Biochemist: The target is the addiction module toxin RelE from Morganellaceae: MIEIFFHPSANSEVDGLSEELQGKFYALIDTLSDKQHDLREPHCKLLEKRNKIFELRTSDVDNIARATWCYGEEQNTIYMLSFFIKKSQKTDVRDKQTAINRKKDMIKMHERGDLK

The starting design is an 86-residue minibinder: MSDEEKTSLISEDDKEYVRRQAKRRYLQLLKKYGETTSEEEMKEMVEEAIKEVIKAAGLEGIAKVLERELNEKYNRRLEEWYKARQ

A model of the two together, with the target as the first chain:
């Protein structure tokens, strides 16, 4: 069974989305946790190869929304790193760096036993 | 010890975790099943999910007041959701 942990900032970010987008992301995350490899394009994509950061994709009528995630160091662990509304094509570098930094945070927090 | 006394011993962090997880389960189930499942079945599914959240938090038997509050909250939200679809 795959355990899912949210970065503290990711908790705040997803809670700030519309409830429609939140529901769509939670359904995608349920699929991700239920299945090791079933989530595919267009809903899931490798975002950053070096650090193995992946992206979940959804939208509502007004907004394009993204979530970043990665596998944890322990077997059957996933970290949700960020959630955001896509506002321009040129934001990808900052979004990637945020996910990389939060992956490092999550690894440290998990080692300390600080994740719920 | 009364249910109110037991629930009052739960840390605010644990209560907030349970509330957050309950909201997430509610929105997830509503998205996956709301349009194809009756209001009564959906209420049962959400109540079971809340019980599972409390159990996973290690608060089974302790959080009865919190569980009752969450069940009442989401039953009311489901009633509103289904009414809006009529």
């Amino acid at each position: 069974m795959i355990e899912i942990f949210f970065h503290p900032s990711a908790n705040s970010e997803v809670d700030g989305l519309s409830e429609e987008l939140q529901g769509k992301f939670y359904a995608l995350i349920d699929t991700l946790s239920d299945k090791q490899h079933d989530l595919r394009e267009p809903h899931c994509k490798l975002l950053e190869k070096r650090n193995k950061i992946f992206e979940l994709r959804t939208s509502d009528v007004d907004n394009i929304a993204r979530a970043t995630w990665c596998y944890g160091e322990e077997q059957n662990t996933i970290y949700m790193l960020s959630f955001f509304i896509k506002k321009s094509q040129k934001t990808d570098v900052r979004d990637k760096q945020t996910a990389i930094n939060r992956k490092k945070d999550m690894i440290k927090m998990h080692e300390r036993g600080d994740l719920k | 010890m009364s249910d109110e006394e037991k629930t009052s011993l739960i840390s605010e962090d644990d209560k907030e975790y349970v509330r957050r997880q309950a909201k997430r389960r509610y929105l997830q189930l509503l998205k996956k099943y709301g349009e194809t499942t009756s209001e009564e079945e959906m209420k049962e599914m959400v109540e079971e999910a809340i019980k599972e959240v409390i159990k996973a938090a290690g608060l089974e038997g302790i959080a009865k007041v919190l569980e009752r509050e969450l069940n009442e909250k989401y039953n009311r939200r489901l009633e509103e959701w289904y009414k809006a679809r009529q």

How does it sit on the target?

Structural biologist: All the structures and binding changes here are computed, and none is confirmed by measurement. The binder mainly uses its second helix. Its Asp14 and Tyr17 meet target Lys116, its Arg20 and Lys23 pair with target Asp15, and its Arg24, Leu27 and Gln28 gather around target Tyr26. Further along, its Lys31 and Lys32 lie against the same target helix. From the fourth helix, binder Arg77 reaches target Glu19.

Biochemist: Binder Leu27 rests against target Glu19, Gln22 and Tyr26, while binder Lys32 touches target Ala27 and forms a salt bridge with Asp30. Should I expect L27F+K32L to boost binding?

Structural biologist: No, expect a steep decline. The variant has no reliable predicted placement on the target. A bulkier ring and a lost charge pair could each contribute, but this variant cannot separate them.

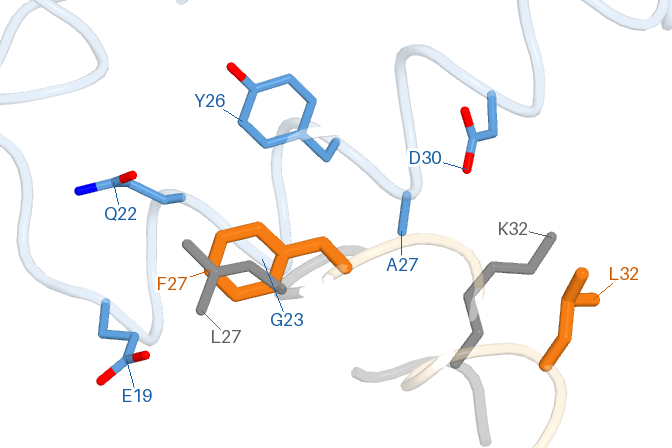
L27F+K32L, with old side chains in gray, new ones in orange and target residues, including Glu19, Tyr26 and Asp30, in blue. Here and below, any dashes link polar atoms that lie close in one sampled model; the discussion ignores those that don't recur across predictions.

Biochemist: Binder Tyr17 leans on target Lys116. Binder Arg24 lies against target Phe6 and Tyr26 and hydrogen-bonds to Asn11 and Tyr26. Does Y17F+R24T compromise recognition?

Structural biologist: Yes, predicted recognition is badly compromised, and no dependable complex emerges. Phenylalanine drops a hydroxyl, while threonine lacks arginine's reach and branches at the beta carbon, which helices tolerate poorly. Neither substitution can be blamed alone.

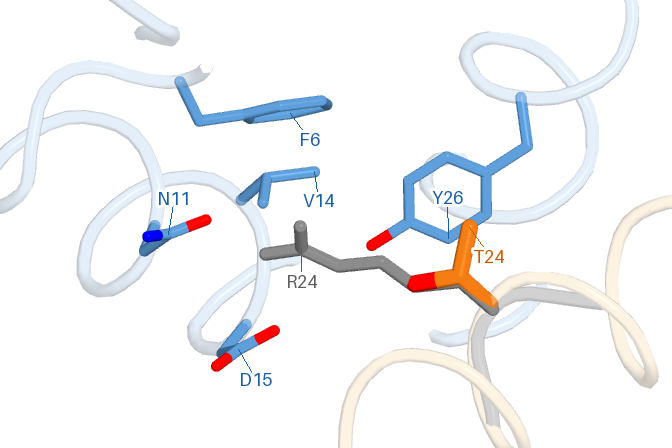
R24T, overlaid on the parent's pose, near target Phe6, Asn11 and Tyr26.

Biochemist: R24I alone replaces that arginine beside target Phe6, Asn11 and Tyr26. Relative to the parent, would it be expected to raise or lower binding?

Structural biologist: Lower it, most likely, and by a lot. The binder's position again becomes uncertain. Isoleucine cannot make arginine's hydrogen bonds and is also beta-branched, so its shape may matter as well as its chemistry.

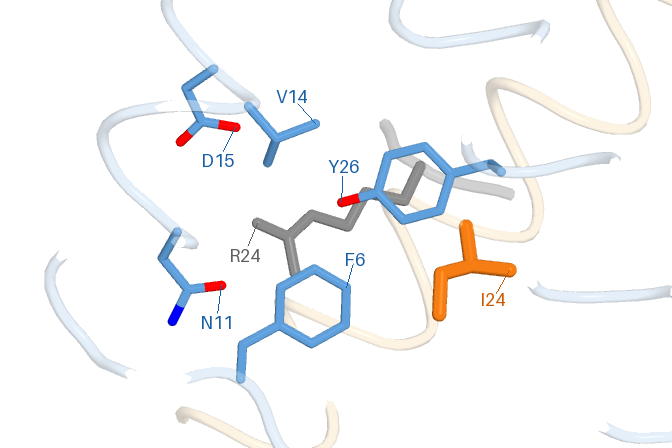
R24I near target Phe6, Asn11 and Tyr26.

Biochemist: Binder Asp14 pairs with target Lys116, and binder Arg20 pairs with target Asp15 while touching Asn11. Before I put D14F+R20I on the order sheet, is it predicted to hurt binding?

Structural biologist: Yes, predicted binding suffers greatly, with no trustworthy arrangement to inspect. Hydrophobic side chains cannot replace salt bridges, which probably explains the loss, though each substitution's share is unknown.

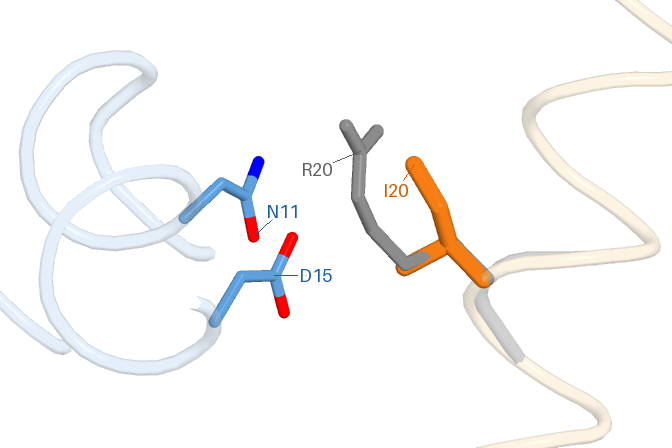
R20I, overlaid on the parent's pose, beside target Asn11 and Asp15.

Biochemist: Binder Tyr17 touches target Lys116, and binder Lys31 lies over target Gly23 and Lys24. Should I expect Y17W+K31V to boost binding?

Structural biologist: Yes, a large boost is likely, and this variant becomes the parent. Trp17 keeps the contact with target Lys116, and Val31 settles against target Gly23. Glycine leaves a helix surface exposed, which a compact hydrophobic group can cover, and removing a positive charge near target Lys24 may ease repulsion. Tryptophan's broader ring could also contribute, so the credit belongs to the pair.

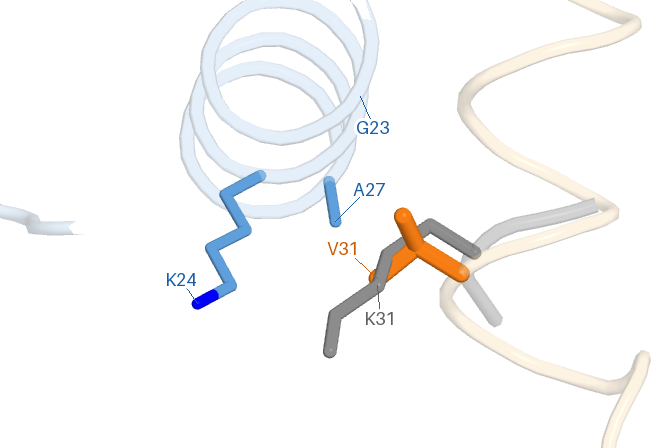
K31V beside target Gly23, Lys24 and Ala27.

Biochemist: Binder Gln28 hydrogen-bonds to the backbone of target Tyr26 and touches both that residue and Asp30. Does Q28A compromise recognition?

Structural biologist: No, predicted recognition improves, so Q28A joins Y17W+K31V in the parent. Ala28 retains only the packing against target Tyr26. Alanine favors a helix and may let the surfaces fit more closely, apparently outweighing the lost hydrogen bond.

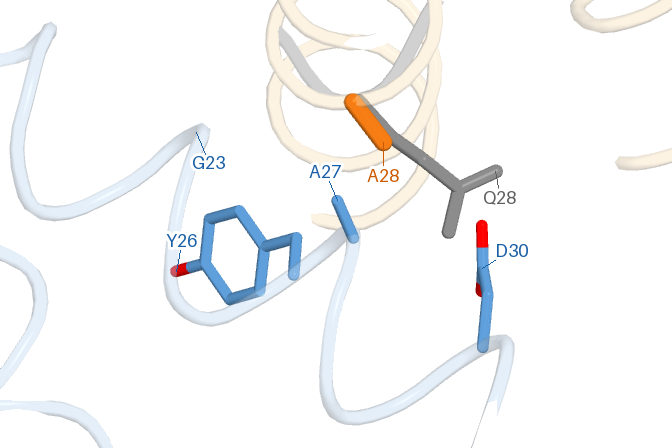
Q28A beside target Gly23, Tyr26, Ala27 and Asp30.

Biochemist: Binder Arg77 forms a salt bridge with target Glu19. Relative to this parent, would R77Y be expected to raise or lower binding?

Structural biologist: Lower it sharply, most likely. Tyr77 makes no lasting contact with the target. A neutral ring cannot supply the charge pairing, which seems to be an important anchor outside the main binding helix.

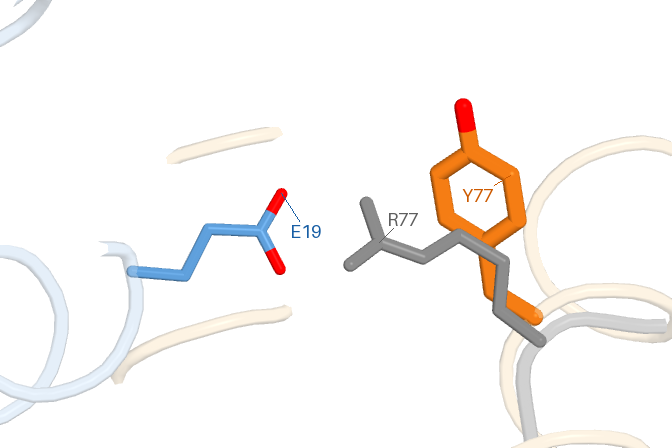
R77Y near target Glu19.

Biochemist: R24A removes most of the binder side chain that meets target Phe6, Asn11 and Tyr26. Before I order it, is it expected to hurt binding?

Structural biologist: No, it's predicted to be essentially neutral, and the parent keeps arginine. Ala24 touches only target Tyr26, so arginine's hydrogen bonds look dispensable here. The earlier losses with threonine and isoleucine may reflect beta-branching, or the starting design may simply be less forgiving than this parent.

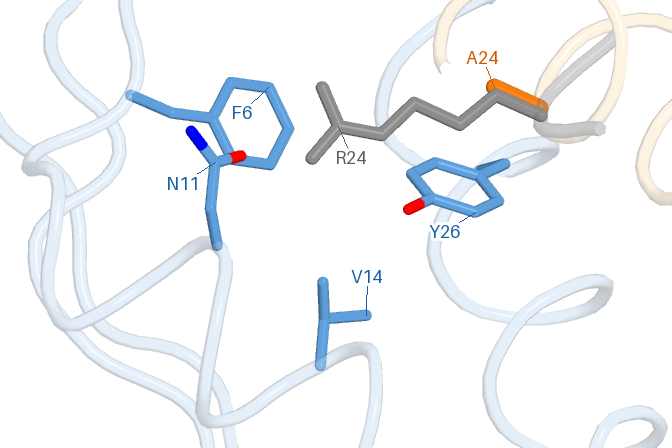
R24A near target Phe6, Asn11 and Tyr26.

Biochemist: Binder Ala28 sits against target Tyr26. Should I expect A28T to boost binding?

Structural biologist: No, expect a decline. Thr28 only grazes target Tyr26, Ala27 and Asp30, so its extra atoms bring no firm packing. With alanine ahead of both glutamine and threonine, this position seems to prefer a small residue that sits comfortably in a helix.

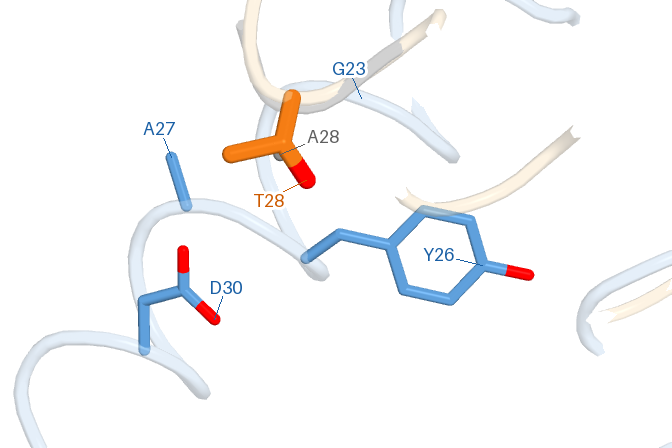
A28T beside target Tyr26, Ala27 and Asp30.

Biochemist: Back to binder Arg24, with its packing against target Phe6 and Tyr26 and its hydrogen bonds to Asn11 and Tyr26. Does R24Y compromise recognition?

Structural biologist: Yes, recognition is predicted to weaken. Tyr24 lies against target Phe6, Tyr26 and Asp30 and hydrogen-bonds to Asp30 in place of the former partners. Those contacts don't explain the decline, since alanine does as well as arginine with less. Perhaps the rigid ring is harder to accommodate.

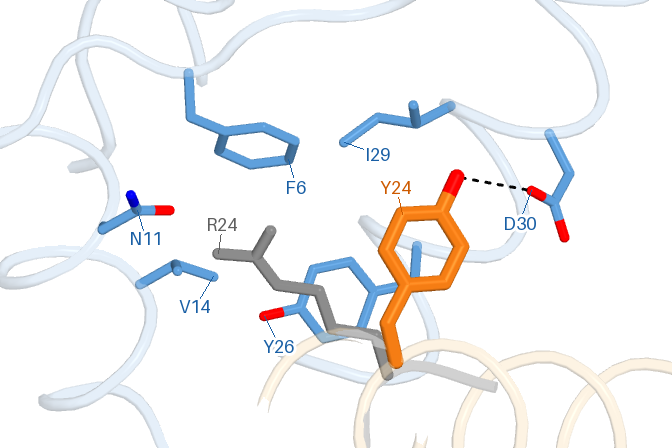
R24Y near target Phe6, Asn11, Tyr26 and Asp30.

Biochemist: Binder Trp17 rests on target Lys116. Would W17Q be expected to raise or lower binding relative to the parent?

Structural biologist: Neither; predicted binding is about the same, so tryptophan stays. Gln17 has no persistent target contact, and binder Asp14 loses its salt bridge to target Lys116 too. This end of the interface appears to contribute little, which points indirectly to K31V in the earlier paired gain.

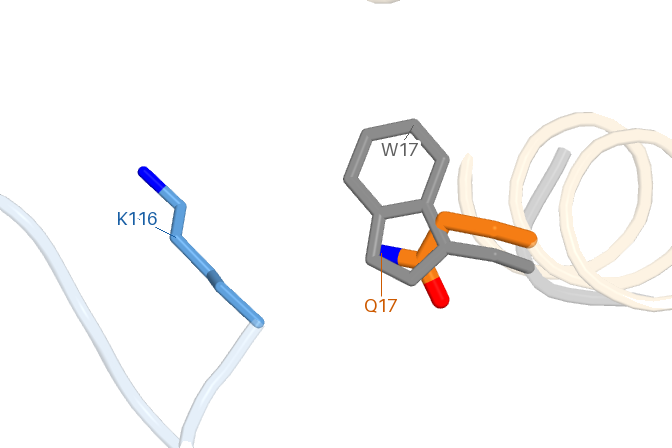
W17Q near target Lys116.

Biochemist: Binder Leu27 nestles among target Glu19, Gln22 and Tyr26. Before L27T goes on the order sheet, is it predicted to hurt binding?

Structural biologist: Yes, modelled binding suffers severely, and the variant finds no convincing seat on the target. Threonine is shorter, more polar and beta-branched, so it probably cannot fill the space that leucine occupies along the target helix.

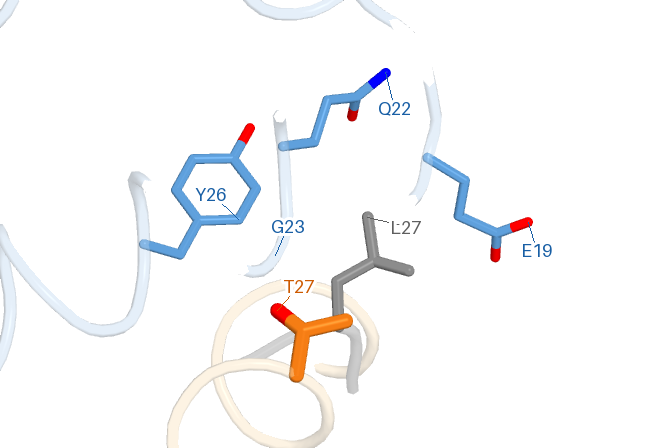
L27T near target Glu19, Gln22 and Tyr26.

Biochemist: In the current parent, binder Lys23 hydrogen-bonds to target Gln22, while binder Arg25 has no consistent target partner. Should I expect a boost from K23S+R25N?

Structural biologist: No, expect binding to decline. Neither new residue holds a target contact, and the bridge from binder Asp14 to target Lys116 disappears, though W17Q loses that without apparent cost. Serine may be too short to reach target Gln22, and both replacements could weaken the binder's helix.

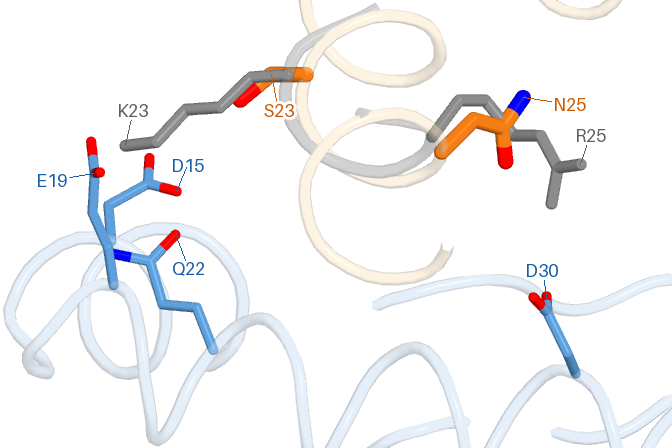
K23S+R25N with target Asp15, Glu19, Gln22 and Asp30.

Biochemist: Now take L27F alone, replacing the binder leucine that meets target Glu19, Gln22 and Tyr26. Does it compromise recognition?

Structural biologist: Yes, heavily, according to the prediction. Phe27 contacts target Gly23 and Tyr26, leaving Glu19 and Gln22. Its neighbors change too: binder Ala28 trades target Tyr26 for Asp30, binder Lys32 leaves target Ala27, and binder Lys23 gains a salt bridge to target Asp15. The ring seems to push the helix into a poorer fit than the new bridge can make up for.

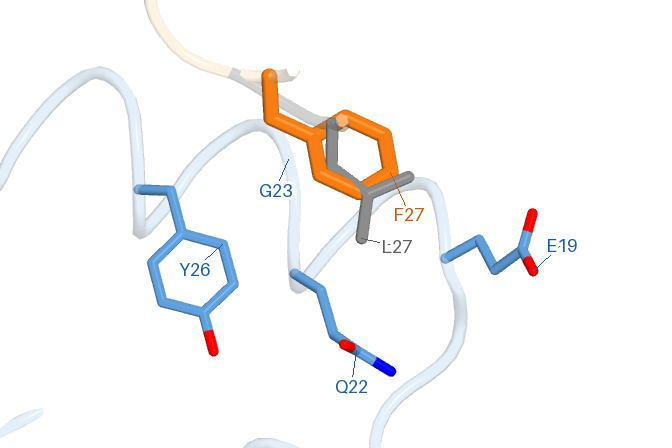
L27F beside target Glu19, Gln22, Gly23 and Tyr26.

Biochemist: Binder Lys32 touches target Ala27 and pairs with Asp30, and binder Arg77 pairs with target Glu19. Against the parent, would K32L+R77K be expected to raise or lower binding?

Structural biologist: Most likely lower it a great deal. Leu32 still touches target Ala27 but cannot form the salt bridge. Lys77 only brushes target Glu19, and binder Leu27 loses its own contact with that glutamate. Lysine may lack the reach and geometry of arginine despite sharing its charge, though either substitution could drive the loss.

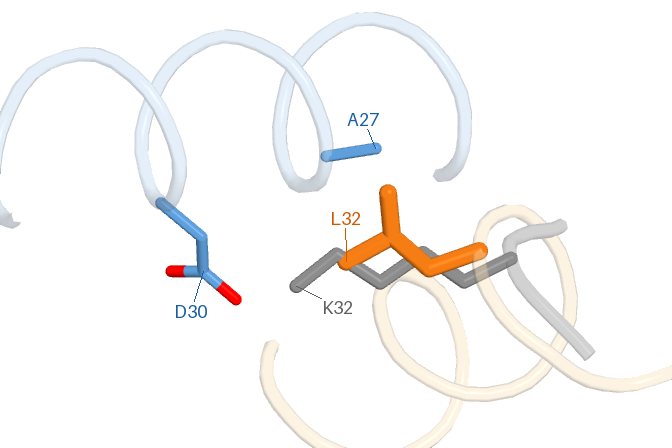
K32L beside target Ala27 and Asp30.

Biochemist: In the parent, binder Val31 covers target Gly23 and Lys24, next to binder Leu27 on target Glu19, Gln22 and Tyr26. Before I order L27I+V31D, is it expected to hurt binding?

Structural biologist: Yes, binding is predicted to suffer badly, with no well-defined complex. Isoleucine moves leucine's branch toward the backbone, and aspartate puts a charge where valine provides nonpolar cover. Either might spoil the fit, even with target Lys24 nearby as a possible partner for the acid.

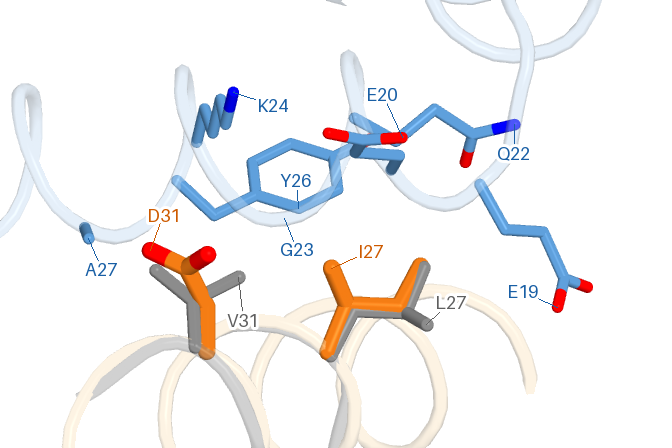
L27I+V31D, overlaid on the parent's pose, near target Glu19, Gln22, Gly23, Lys24 and Tyr26.

Biochemist: Binder Lys23 donates a hydrogen bond to target Gln22. Should I expect K23Q to boost binding?

Structural biologist: No, expect a decline. Gln23 makes only glancing contact with target Glu19 and Gln22. Like serine, glutamine is neutral and shorter than lysine, suggesting that reach and positive charge both help near target Asp15 and Glu19.

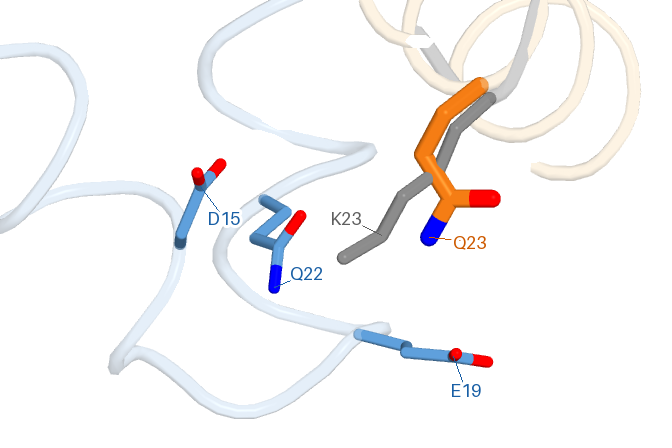
K23Q near target Asp15, Glu19 and Gln22.

Biochemist: Which design comes out best overall?

Structural biologist: The one carrying Y17W+Q28A+K31V, predicted to bind far better than the start and with a confidently modelled interface: MSDEEKTSLISEDDKEWVRRQAKRRYLALLVKYGETTSEEEMKEMVEEAIKEVIKAAGLEGIAKVLERELNEKYNRRLEEWYKARQ

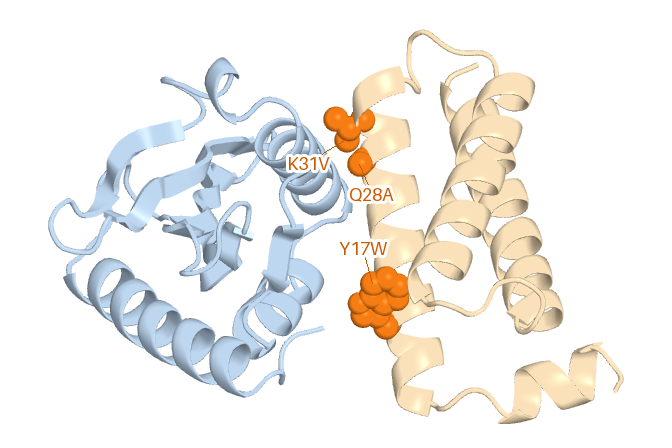
The final complex, with the target in pale blue, the binder in pale orange and the side chains changed by Y17W+Q28A+K31V as orange spheres.

Biochemist: So what does this target want from a binder?

Structural biologist: The predictions favor a closely fitting nonpolar patch against the target helix around Gly23 and Tyr26. On the binder, that means leucine at 27, a small alanine at 28 and probably a compact hydrophobic residue such as valine at 31.

Around that patch they favor long, positive side chains: binder Arg77 for target Glu19, and binder Lys23 near target Gln22. Binder Arg20 and Lys32, facing target Asp15 and Asp30, also look worth keeping, though that evidence comes from paired substitutions. Binder position 17 accepts tryptophan or glutamine, and position 24 accepts arginine or alanine.

They argue against phenylalanine or threonine at binder position 27, larger residues at 28, tyrosine or beta-branched residues at 24, and removing the positive charges that face the target's acidic side chains.